Researcher: A proline in a surface loop, flanked by acidic and aromatic residues, marks this site on a corrinoid adenosyltransferase from Bacteriovoracales.

The target sequence is: MAKSKVYTRSGDKGQTGLVGGSRISKGSDLIDLYGEVDELNSHLGVATTLINDKALLEDLHTIQVKLFDLGSNLACEVEKRLQFKLPQLSKQDVDWLEQKIDKLDTELEPLKYFVLPGGSQACAVLHVCRTVCRRVERKMVAHLAVEDTPESSREYINRLSDYFFVLSRYINKVEGKAEIYWVPKKD

The starting binder, a nanobody, is: EVQLLESGGGEVQPGGSLRLSCAASGFTFSSYPFSWYRQAPGKQREWVSVINRGGLAGYAESVKGRFTISRDNAKNTLYLQMSSLRAEDTAVYYCARLLKTHPGYLIESWGQGTLVTVKP

This is the structural model for those sequences.
């Protein structure tokens, strides 16, 4: 089987061969972004071992496939993404997340206070997923020009962090765990 | 200025029905999610129901199957259809406009309230 393109390591990172240190090598930037998405997907894998709801697991596996698709595109030069017929994220993928968030929100009361991570183990891991997802977004913004960014991907990653937050609240509710709030001290 | 005005409260026998309305003005009604809350005498205000911009609704367990939240964007009005009413449903009912935040919803504005009394 041919080696996966999302899993490529250059054997030569010869920064001295690239315009005298004015630029970070393409391989190290792509490996870093790909690795961040892979880490997120791995944390999500842990969450799936802690969740028993079949419909939620289907949704999480769908997300894991989309994260793999994103990683493939991040590891690929823009010009070659269509040439290689890599799966693309689209607005429909963002809409799908929004629909899932909206559905979960109907089961949850509006917040009065900020929520601290914790409660059930699944909730805690989903908060890890949320924060790693936000780090992925920050690194995409820092390392990719807008024209090099896979379509819908920044919006997808941004929305996905919202999904993990809402799901973490939902999981605590269905497992019977109280939400942990940050309540400011008053004098 | 945001205004929310509840109406439709009153006295009803156990098992009866009421429909509450919340007339809204001063903002683009269709752009916001809404919620109903209630407060019994001496109790904390409690969540009853929520509806998003697209009409997807959610309910507290204590009212699920008996209450229906709905919205009419053409009339800038939120509704709560209450049926199979019980004594424990006696409360002042408030509508609330929600602010979409990252992520979820916060309560931004309250109405004045309308009293529902279910006779023992």

How do they meet?

Modeller: Every structure and binding effect here is predicted from computer-built interfaces, with nothing measured. Numbering runs sequentially along each chain, not by an antibody scheme. The proline is target Pro110, and binder Trp47, Leu98 and Tyr105 rest against it. The binder's CDR2 and CDR3 loops also reach neighbouring helices.

Researcher: With that design as the current lead, does binding rise after the binder edit Leu56Lys?

Modeller: No, it is predicted to fall. Leu56 in CDR2 lies against target Asp102, Lys103 and Thr106, whereas the lysine variant has no reliable placement. A positive charge beside target Lys103 may be unwelcome.

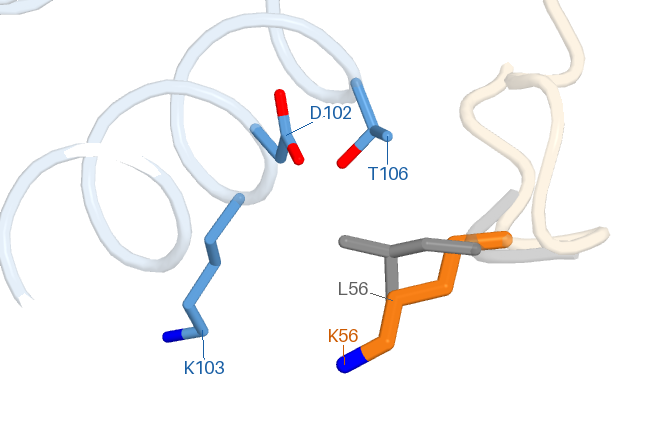
Leu56Lys is shown with the old side chain gray, the new one orange, and target Asp102, Lys103 and Thr106 blue. Throughout, dashed lines are the polar contacts of just the one model drawn; the text counts only contacts that most of the models share.

Researcher: Does Leu98Phe make a better, worse or equivalent binder?

Modeller: A worse one, by prediction. Leu98 in CDR3 presses on target Pro110. How the variant docks is uncertain, but a rigid ring may be too bulky there.

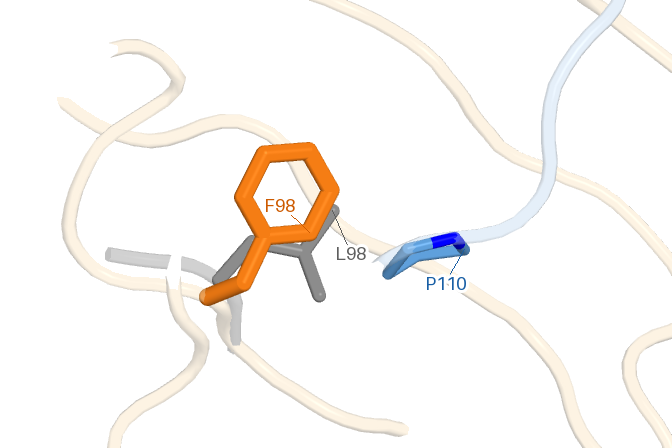
Leu98Phe is laid onto the earlier design's pose beside target Pro110.

Researcher: Does Leu56His + His102Arg raise, lower or preserve binding?

Modeller: It lowers predicted binding. The binder gives up the leucine against the target helix and a CDR3 histidine that hydrogen-bonds to target Asp162. The new contacts are unresolved, and neither edit can be blamed alone.

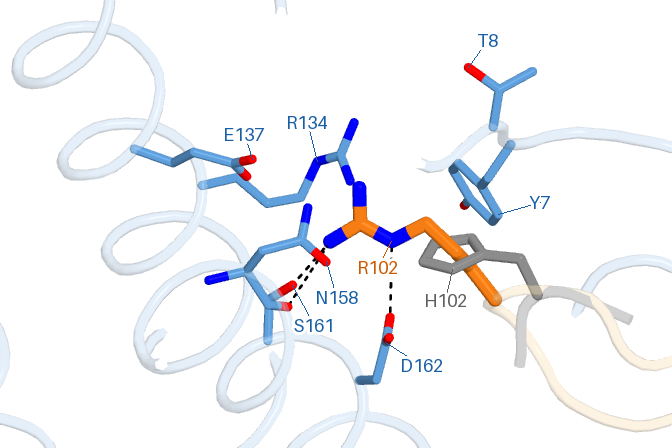
His102Arg appears with target residues including Arg134, Glu137, Asn158 and Asp162.

Researcher: Is binding stronger or weaker with Gly58Gln?

Modeller: It is expected to be weaker. Gly58 in CDR2 just grazes target Thr106. The variant has no dependable pose, and there may be little room for a side chain.

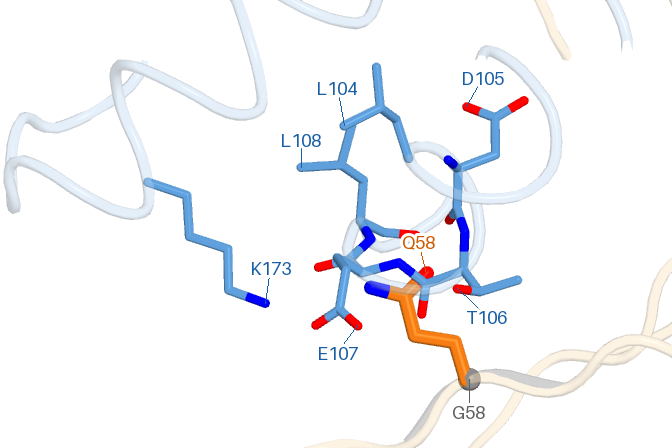
Gly58Gln is overlaid on the earlier pose near target Asp105, Thr106 and Glu107.

Researcher: Should Tyr105Arg be avoided?

Modeller: No, it greatly boosts predicted binding and becomes the current lead. The CDR3 tyrosine lies against target Asp105 and Pro110, with a backbone hydrogen bond to target Leu111. Arginine stays against Asp105, forms a salt bridge with it and hydrogen-bonds to its backbone. That pairing of opposite charges plausibly drives the gain.

Elsewhere, binder Tyr37 now meets target Pro110, and binder Leu106 reaches target Tyr113 and Phe114. Binder Lys64 loses its salt bridge to target Glu107, and binder His102 its hydrogen bond to target Asp162.

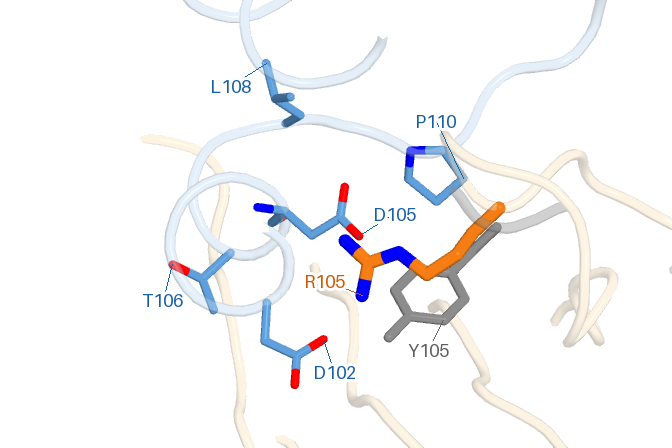
Tyr105Arg is shown with target residues including Asp102, Asp105 and Pro110.

Researcher: Where does Gly58Thr stand against this new lead?

Modeller: Far behind in computed binding. The glycine's light touch on target Thr106 gives way to an uncertain arrangement. Since glutamine also fares poorly, this position may need glycine's small size or backbone freedom.

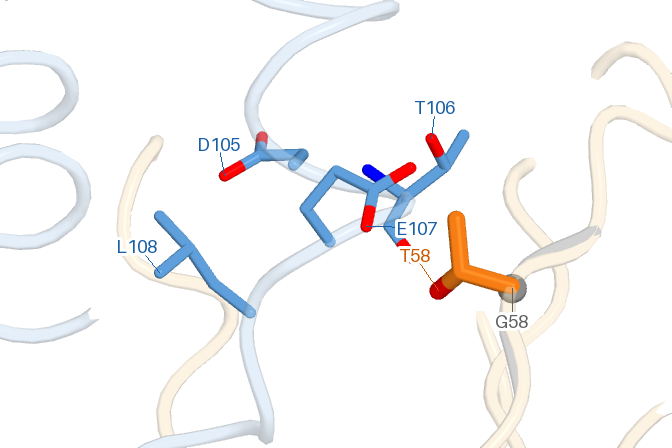
Gly58Thr is superimposed on the earlier pose near target Thr106 and Glu107.

Researcher: Does binding rise after Phe34Asn?

Modeller: No, modelled binding falls. Neither residue at this CDR1 position keeps contact with the target, so the effect is probably indirect, with phenylalanine supporting the nanobody's own structure. Binder Asn52 gains a hydrogen bond to target Asp102, but binder Tyr37 leaves target Pro110, and binder Arg105 comes near the like charge of target Arg169.

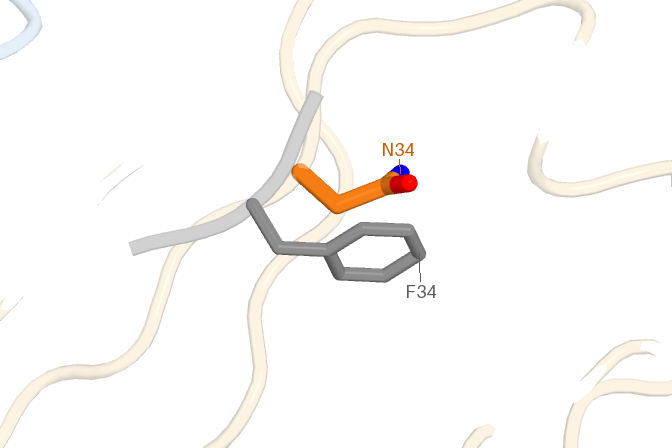
Phe34Asn is shown with no target residue close enough to draw.

Researcher: Is Pro103Asp + Leu106Phe better, worse or equivalent?

Modeller: It is predicted to bind far worse. In the current lead's CDR3, Pro103 rests on target Phe165, and Leu106 on target Leu111, Tyr113 and Phe114. The variant cannot be placed with confidence. Aspartate might be repelled by target Asp162, though this step does not separate the edits.

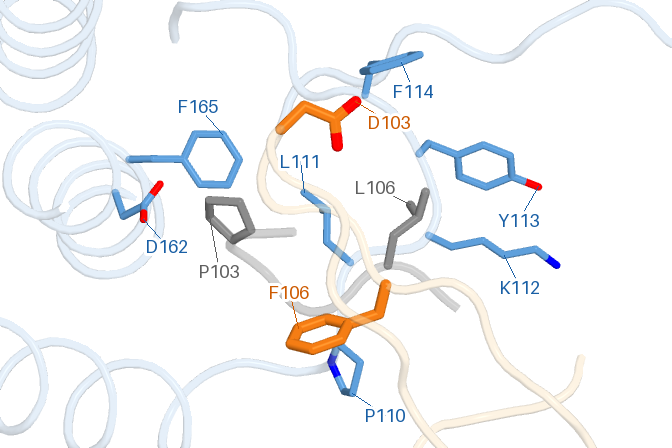
Pro103Asp + Leu106Phe appears with target residues including Tyr113, Phe114, Asp162 and Phe165.

Researcher: Does Ile107Gln raise, lower or preserve binding?

Modeller: It sharply lowers predicted binding. Ile107 in CDR3 touches target Pro110 and Lys112, and its backbone hydrogen-bonds to that of target Leu111. No trustworthy pose emerges with glutamine, whose flexible, polar side chain may support that pairing poorly.

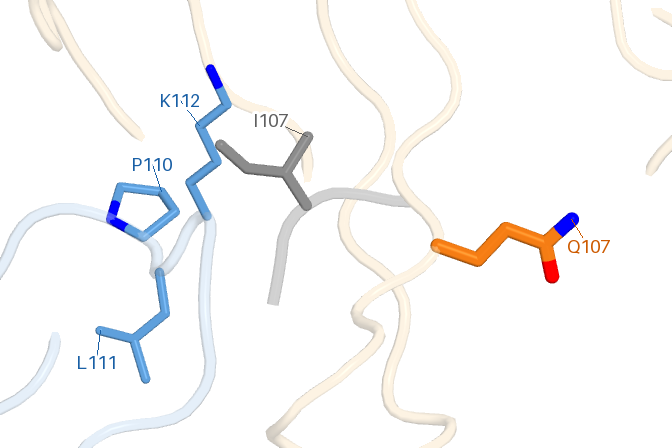
Ile107Gln is laid onto the earlier pose beside target Pro110, Leu111 and Lys112.

Researcher: Which word fits binding with Ser35Trp, stronger or weaker?

Modeller: Weaker, by a wide computed margin. Ser35 in CDR1 only brushes target Pro110. Tryptophan's contacts are uncertain, but its large ring probably crowds the space the proline occupies.

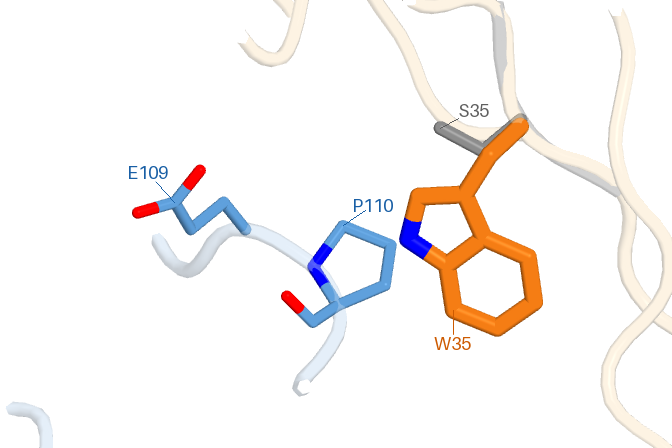
Ser35Trp is overlaid on the earlier pose next to target Glu109 and Pro110.

Researcher: Should Val50Met be avoided?

Modeller: Yes, predicted binding drops. Val50 in CDR2 lightly touches target Asp105 and Pro110, while methionine makes no lasting contact despite its length. The compact, branched valine may simply fit better.

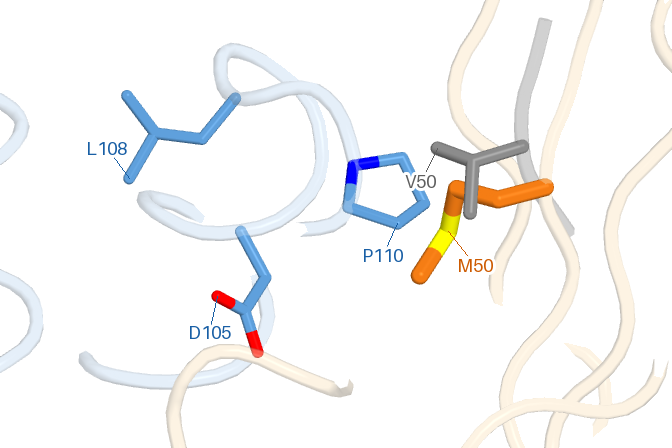
Val50Met is shown with target Asp105, Leu108 and Pro110.

Researcher: Where does Leu56Trp stand relative to the current lead?

Modeller: Behind it in modelled binding. The leucine touches target Asp102 and Thr106. Tryptophan keeps Asp102 and hydrogen-bonds to it, as binder Asn52 now does, but loses Thr106. Binder Tyr37 also parts from target Pro110. The added hydrogen bonds apparently do not repay the lost packing.

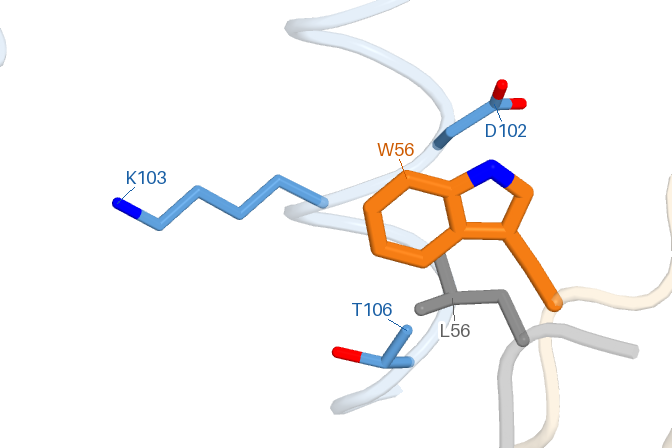
Leu56Trp appears beside target Asp102, Lys103 and Thr106.

Researcher: Does binding rise after Leu106Phe alone?

Modeller: Yes, it is predicted to rise, and this becomes the current lead. Phenylalanine keeps the leucine's contacts with target Leu111, Tyr113 and Phe114 and adds target Lys112. Its flat ring probably covers this partly aromatic loop more fully. That points to Pro103Asp, alone or in combination, as the trouble in the earlier pair.

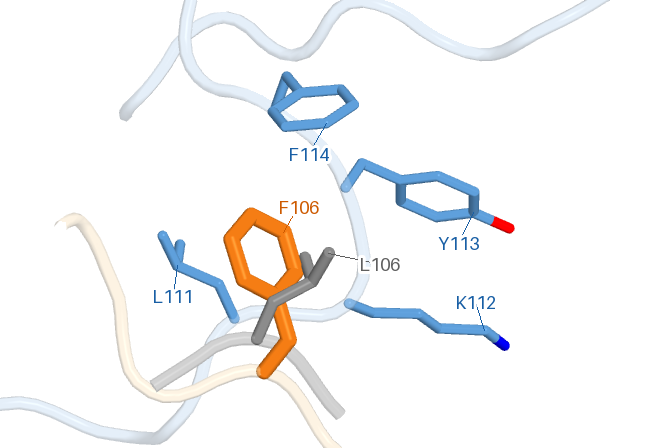
Leu106Phe is shown against target Leu111, Lys112, Tyr113 and Phe114.

Researcher: Is Phe106Trp then better, worse or equivalent?

Modeller: Worse, in computed binding. Tryptophan meets the same target residues, Leu111 through Phe114, so the contacts do not explain the drop. The larger ring may fit less comfortably.

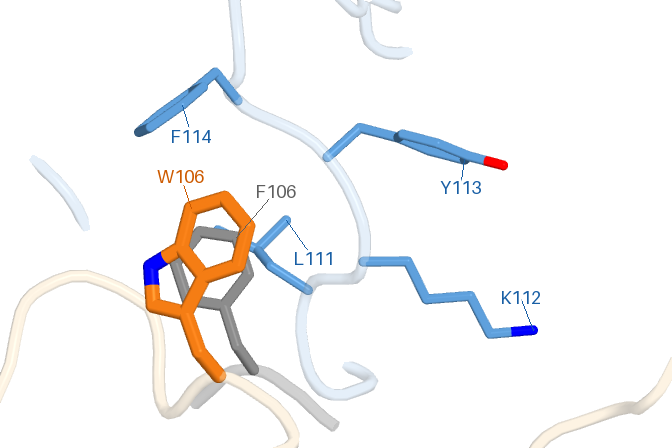
Phe106Trp is shown against target Leu111, Lys112, Tyr113 and Phe114.

Researcher: Does Leu56Ser raise, lower or preserve binding?

Modeller: It is expected to lower it. Where leucine covers target Asp102 and Thr106, serine only skims Thr106. Binder Asn52 gains a hydrogen bond to the backbone of target Asp102, but the missing nonpolar surface seems to matter more.

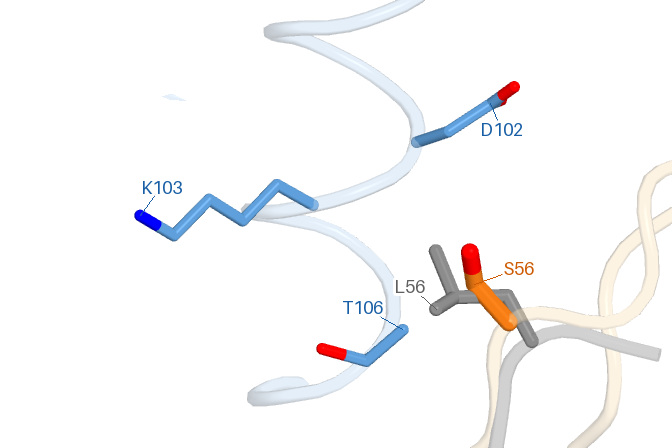
Leu56Ser appears with target Asp102, Lys103 and Thr106.

Researcher: On the current lead, does Leu98Phe make binding stronger or weaker?

Modeller: Much weaker, the prediction says. The leucine's contact with target Pro110 again gives way to an unresolved pose. A loss in both backgrounds suggests a local problem of shape.

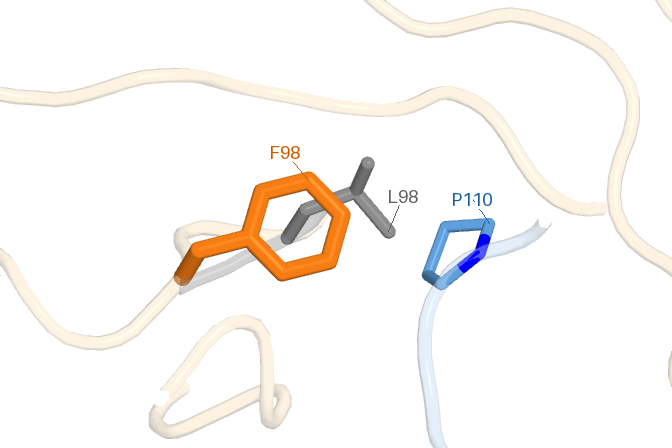
Leu98Phe is shown beside target Pro110.

Researcher: Should His102Arg + Pro103Arg be avoided?

Modeller: No, the pair boosts predicted binding and is kept. In the lead it replaces, binder His102 touches target Ile101 and Asp162 and hydrogen-bonds to target Asp105. Arg102 instead forms salt bridges with target Glu137 and Asp162 and a hydrogen bond to the backbone of target Asn158. At binder position 103, contact shifts from target Phe165 to Phe114.

Binder Lys100 also gains a salt bridge to target Asp102, while binder Trp47 and Ile107 lose touch with target Leu108 and Pro110, respectively. The new salt bridges seem to outweigh those losses and the arginines' closeness to target Arg134 and Arg130, but neither edit can take the credit alone.

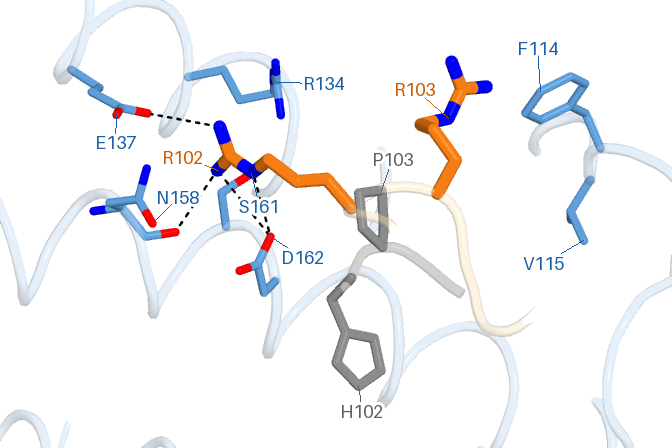
His102Arg + Pro103Arg appears with target residues including Phe114, Arg134, Glu137, Asn158 and Asp162.

Researcher: Which design ranks best overall?

Modeller: The one carrying Tyr105Arg + Leu106Phe + His102Arg + Pro103Arg. It is predicted to bind far better than the start, with a confidently modelled interface.

Its sequence is: EVQLLESGGGEVQPGGSLRLSCAASGFTFSSYPFSWYRQAPGKQREWVSVINRGGLAGYAESVKGRFTISRDNAKNTLYLQMSSLRAEDTAVYYCARLLKTRRGRFIESWGQGTLVTVKP

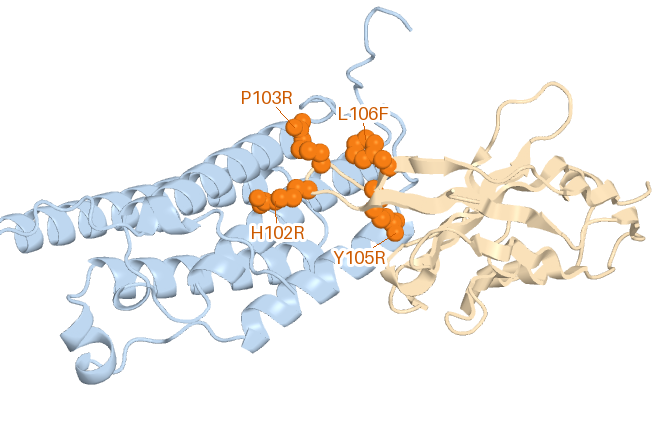
The whole final complex shows the target in pale blue, the binder in pale orange and the side chains that differ from the start as orange spheres.

Researcher: What does this target want from a binder?

Modeller: The predictions favor long, positive CDR3 side chains facing the acidic helices. The clearest case is binder Arg105 against target Asp105. Binder Lys100 pairs with target Asp102 and Asp105, and binder Arg102, favored together with Arg103, reaches target Glu137 and Asp162.

Along the target loop, they favor closely fitted nonpolar side chains. Binder Tyr37, Trp47 and Leu98 surround target Pro110, binder Ile107 pairs its backbone with target Leu111, and phenylalanine at binder position 106 suits the loop better than leucine or tryptophan. Elsewhere in the binder, Leu56, Gly58, Val50 and Phe34 outrank the replacements tried.

They disfavor extra bulk near the proline at binder positions 35, 50 and 98, a side chain at 58, polar replacements at 34, 56 and 107, and possibly an acid at 103. At position 56, trading leucine's packing for added hydrogen bonds is predicted to cost binding.